# Mutating a minibinder against a DUF695 protein

The target is a DUF695 domain-containing protein from Portibacter.

Target sequence: MLISCTSVFSQSATGTDSSSKVPVTFLISEDDNAYGELVGNTTTSLLDVCDDAMDVAYKKWIYMLADMEEEAEAIGFDIKGLKIWINFFWNSDGSIDHIVYYPKPNSKNIEYKDFTKFLDHFAETYVLDVKAESSFAHYGSASFPTFVAQMFPERNKE

Starting binder: MVKFTKKDLKYVDTVIEEVKEDLEFMYKTKYKLISKEQKKSKNPRFKAFEAKLESEDGDIWVVKILLIKTEDDEGKVRLFPAVMLQKQ

Folding the sequences together gives this model.
Amino acid sequence: MLISCTSVFSQSATGTDSSSKVPVTFLISEDDNAYGELVGNTTTSLLDVCDDAMDVAYKKWIYMLADMEEEAEAIGFDIKGLKIWINFFWNSDGSIDHIVYYPKPNSKNIEYKDFTKFLDHFAETYVLDVKAESSFAHYGSASFPTFVAQMFPERNKE
Amino acid sequence: MVKFTKKDLKYVDTVIEEVKEDLEFMYKTKYKLISKEQKKSKNPRFKAFEAKLESEDGDIWVVKILLIKTEDDEGKVRLFPAVMLQKQ
């Protein structure tokens, strides 16, 4: 369990409707129970879907964050300086099911209500270029800017 | 082509410490490094490592790391850490 061992026990013991009323995107502190249930129900990782190939999986991750960065810039939403812990939950077809996040202590201060709305917008249409047999997730740190153009200059040649 | 130095490879220790601090902040428990292994990488721009961090409660995170070395058109060299975590 990523939050606590007690969250794991509560999922195994109760008949709570885990799919009901869970927002697409939320700050982890706003719904700890929903987060615990998402984690408990999603045992496949992005690395698993990518056959444990770190370079493939990391490219999927960082290219998505770069696409998010480009969308934020396109609509004038300044996310430079954000440092967050962020968990994505994807459906098997690569569409986004949920995004859960928590800002790090050294992150720039923004209105998180606005960031949540931005992430909801991003989740409406973004599809990760992955096909899987089940839903899958990735838990990671994100810092903006991503520096993807320096790490993977080949991205912009597509 | 860009070559890795011993100093570059030692940077992995800094990366692991930063991951440890993130996990300790997020999960409110202490972690310790229980293994670190360099992995083979076919891409000469990459050096791959795998580390394991264990909490006081026995939870283990596998930390997969690529150090990515780049050189721009002006000859400036940069080293980027790519990190992915997987709970064991």

All structures and outcomes here are computed predictions, and none has been confirmed by experiment.

## T70→V

Q: What does T70→V, in the binder's third strand, do to the starting design?

A: It is predicted to be damaging, and the starting design remains the running best. Threonine and valine both only graze the target's Q150 and M151. Elsewhere, binder D22 gains a hydrogen bond to target W85 and binder Y27 meets target Y35, so the contacts do not explain the decline.

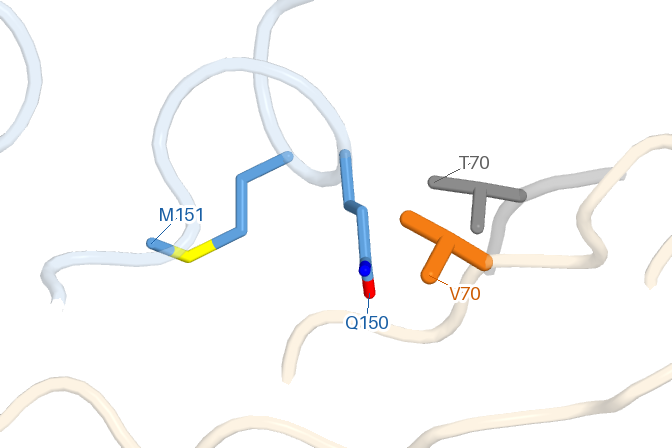
T70→V is shown near Q150 and M151, with the old side chain gray, the new one orange and the target's residues blue. In every panel, a dashed line is a polar contact in that particular model; some don't hold up in repeat predictions, and the text doesn't count them.

## R45→Q

Q: How does the binder fare with R45→Q in a loop?

A: This variant is inferior by the score and is set aside. Arginine donates a hydrogen bond to the backbone of target M151, whereas glutamine makes no lasting contact. The shorter side chain probably cannot reach, and new packing by binder I68 and L85 does not appear to compensate.

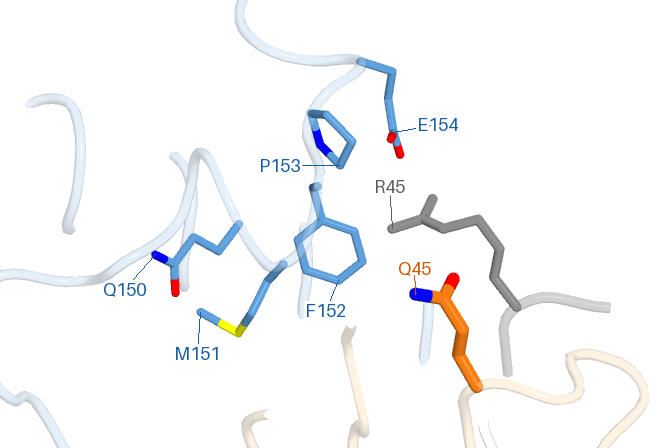
R45→Q is shown with target Q150, M151, F152, P153 and E154.

## I68→V

Q: What follows from I68→V in the third strand?

A: The result is a far poorer predicted binder, so I68 stays. Isoleucine rests against target F152, while valine, one carbon smaller, meets M151 instead. Other contacts rearrange too, and the salt bridge from binder D22 to target K104 disappears. The extra carbon may be needed to fill this hydrophobic patch.

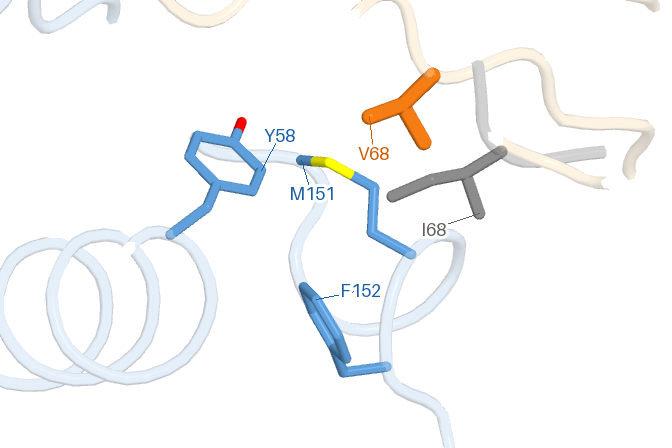
I68→V is shown with target Y58, M151 and F152.

## M84→E

Q: What is the effect of M84→E in the fourth strand?

A: The mutation is predicted to be advantageous, and this variant becomes the running best. Methionine lies among target L46, L47, M54, A57, Y58 and H138, of which glutamate keeps only H138. The binder shifts: its V19 meets target W85, its D22 hydrogen-bonds to that ring, and its F46 meets target D55. Salt bridges to target K104 and D52 are lost.

Trading hydrophobic packing for a charge would usually be costly, so the benefit may come from the new placement as a whole.

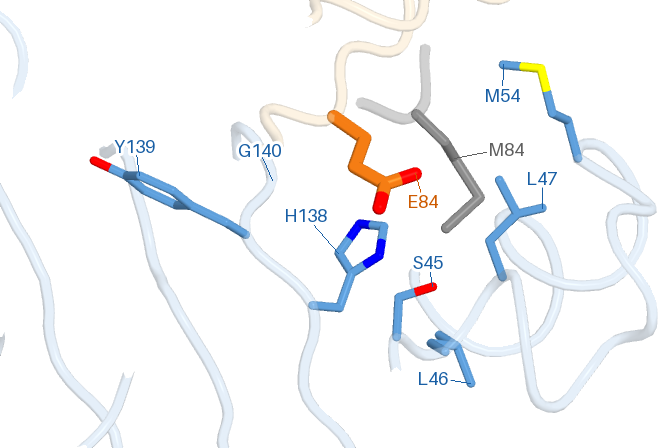
M84→E is shown with target S45, L46, L47, M54, H138, Y139 and G140.

## L66→E

Q: With E84 in place, what does L66→E do in the third strand?

A: It is far inferior by the score and is dropped. Leucine covers target M54 and Y58, but glutamate retains only M54. The binder moves again, losing contacts with target Y102 through M26, F152 through F46 and Y139 through W61, while forming some others. A carboxylate probably suits this greasy surface badly, especially near the target's acidic D55.

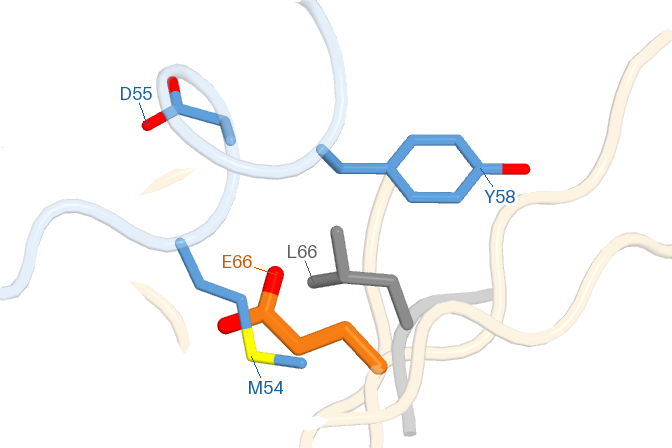
L66→E is shown with target M54, D55 and Y58.

## L66→I

Q: What about L66→I at the same position?

A: This mutation is predicted to be tolerated, with no gain, so leucine stays. Isoleucine keeps both target M54 and Y58. Binder N43 adds a hydrogen bond to target D55, while binder K64 lets go of target L47. Together, the variants at 66 suggest that hydrophobic character matters more than exact branching.

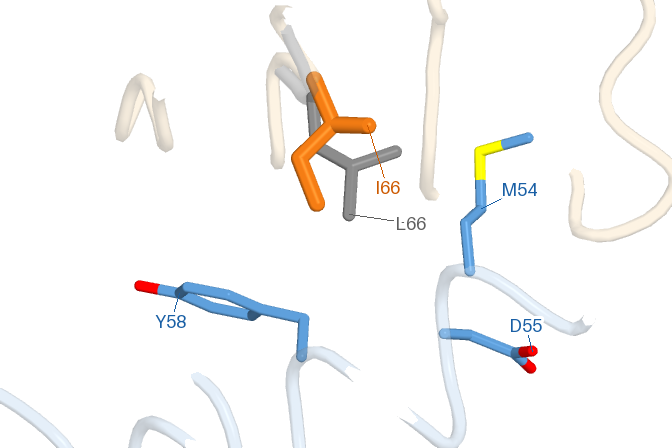
L66→I is shown with target M54, D55 and Y58.

## Y27→E

Q: How does Y27→E, in the binder's first helix, compare with the running best?

A: The two are about level by the score, and the mutation is not kept. Tyrosine only brushes target I28, Y35 and Y139, and glutamate has no persistent partner. A position this peripheral can apparently exchange a ring for a charge at little cost.

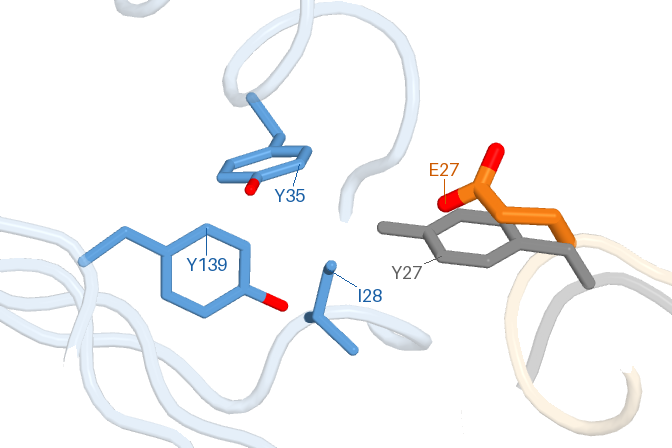
Y27→E is shown with target I28, Y35 and Y139.

## R78→K

Q: What comes of R78→K in the fourth strand?

A: It is predicted to be neutral, and R78 is retained. Arginine hydrogen-bonds to target Q150, which lysine hardly reaches. That bond seems to contribute little, perhaps because water can readily replace it.

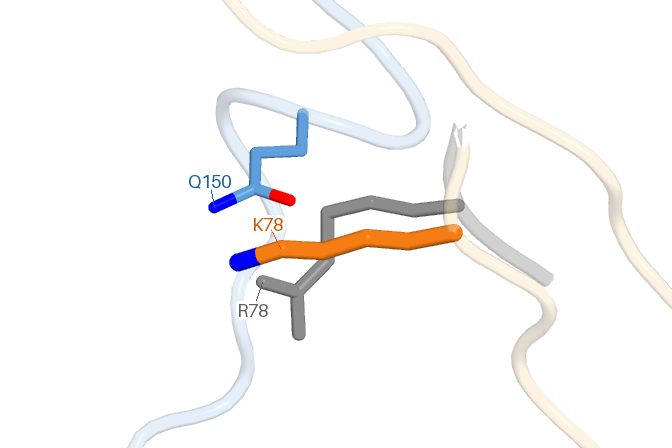
R78→K is shown with target Q150.

## K64→R

Q: How does K64→R in the third strand turn out?

A: It gives a better predicted binder and joins E84 in the running best. Lysine lies against target L47, and arginine spans both L47 and M54. With the charge unchanged, the likely benefit is that the longer side chain and its flat guanidinium group cover more hydrophobic surface.

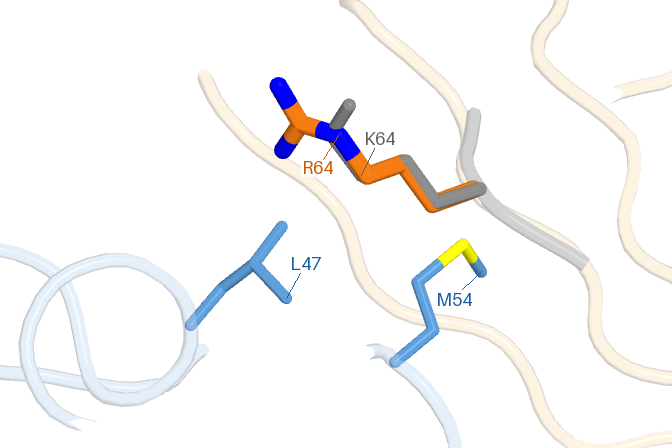
K64→R is shown with target L47 and M54.

## V83→G

Q: What happens with V83→G in the fourth strand?

A: The variant is inferior by the score, so V83 stays. Both residues form a backbone hydrogen bond with target S141, but only valine has a side chain to set against target W85. Losing that packing probably hurts, and glycine's flexibility may also loosen the strand. A new contact between binder D22 and target K104 does not make up for it.

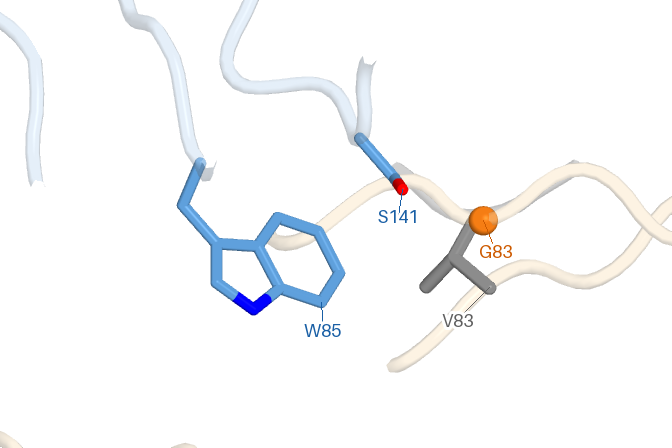
V83→G is shown with target W85 and S141.

## A82→I

Q: What does A82→I do, one position earlier in that strand?

A: It is predicted to be advantageous and is carried forward with R64 and E84. Alanine touches only target Y58, while isoleucine also reaches I62, M151 and F152, apparently filling spare room in a hydrophobic pocket.

Neighbouring binder residues adjust. E84 now lies against target Y58 and hydrogen-bonds to it, I68 moves from Y58 to F152, and F46 and T70 lose contact with F152 and M151, respectively. This rearrangement may contribute as well.

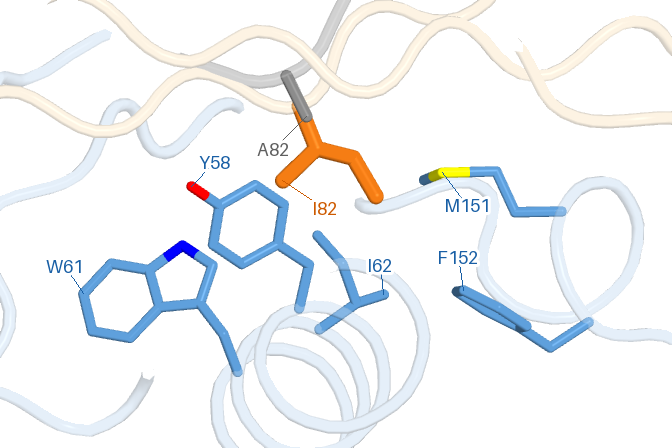
A82→I is shown with target Y58, W61, I62, M151 and F152.

## A48→I

Q: How does the same substitution fare in the second strand, as A48→I?

A: Here it is predicted to be merely tolerated, and it is not adopted. Alanine and isoleucine both contact only target M54. The added bulk finds no new partner, which may be why it brings no benefit.

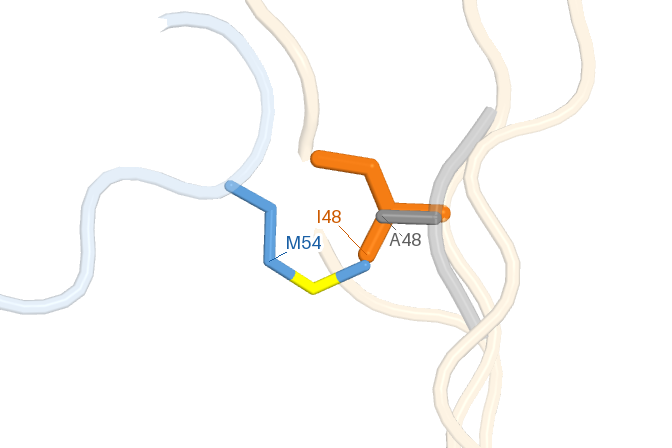
A48→I is shown with target M54.

## V19→T

Q: What is the outcome of V19→T in the first helix?

A: The variant is about equal by the score, leaving the running best unchanged. Threonine has nearly the shape of valine and keeps the contact with target W85. Swapping a methyl for a hydroxyl seems acceptable at this side of the ring.

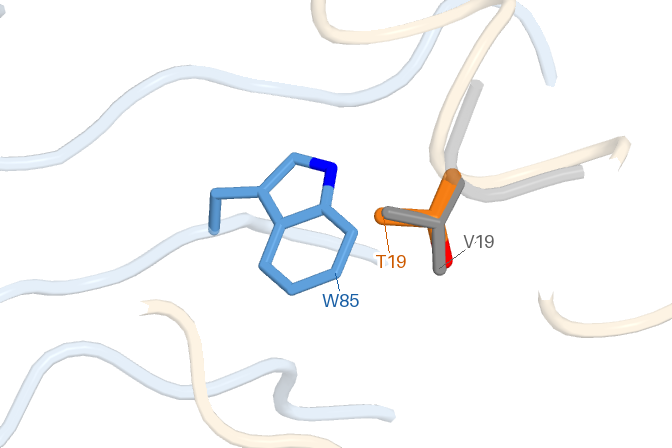
V19→T is shown with target W85.

## E74→K

Q: What does the charge reversal E74→K do in a binder loop?

A: It is predicted to make no real difference and is not kept. Neither side chain has a stable contact with the target, so the charge probably faces solvent.

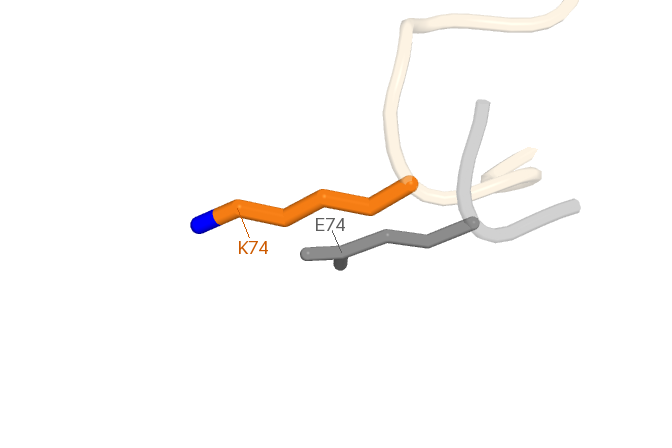
E74→K is shown, with no target residue close enough to draw.

## M26→W

Q: How does the design respond to M26→W in the first helix?

A: The mutation is predicted to be tolerated without improvement, so M26 stays. Methionine contacts target W85 and Y102. Tryptophan keeps Y102 but trades W85 for P103, and binder F25 loses its own contact with Y102. The larger ring appears to redistribute packing without adding to it.

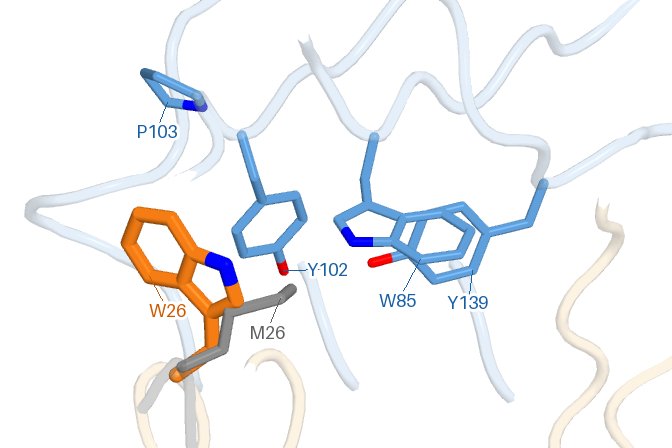
M26→W is shown with target W85, Y102, P103 and Y139.

## The design with K64→R/A82→I/M84→E

Q: Which design is best overall?

A: The one carrying K64→R/A82→I/M84→E. It is far superior to the starting design by the score, and its interface is predicted with confidence.

Final binder: MVKFTKKDLKYVDTVIEEVKEDLEFMYKTKYKLISKEQKKSKNPRFKAFEAKLESEDGDIWVVRILLIKTEDDEGKVRLFPIVELQKQ

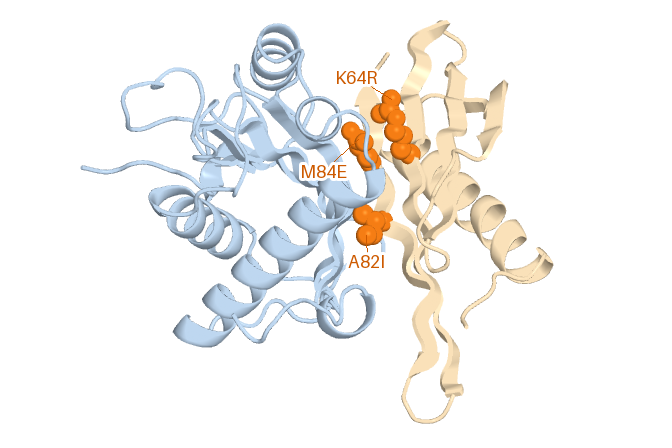
The whole final complex is shown with the target pale blue, the binder pale orange and the side chains changed by K64→R/A82→I/M84→E as orange spheres.

## What the target wants

Q: What do the predictions favor in a binder for this target?

A: They favor an edge strand whose backbone pairs with the target, from binder V83 to target S141 and binder L85 to target Y139, flanked by well-fitted hydrophobic side chains. Binder positions 82 and 68 do best with isoleucine, facing the patch formed by target Y58, I62, M151 and F152, with binder F80 alongside. Position 66 takes leucine or isoleucine against target Y58. On the other flank, binder V19, D22, M26, V83 and L85 gather around target W85.

Among charged residues, the predictions favor arginine at binder 45 to reach the backbone of target M151, and arginine at 64 to cover target L47 and M54. They also favor glutamate at 84, which in the final design sits by target H138 and hydrogen-bonds to Y58.

They disfavor shrinking binder 68 or 83, placing glutamate at 66, replacing R45 with glutamine and, for unclear reasons, valine at 70. Positions 19, 26, 27, 48, 74 and 78 accept the substitutions tried but gain nothing from them.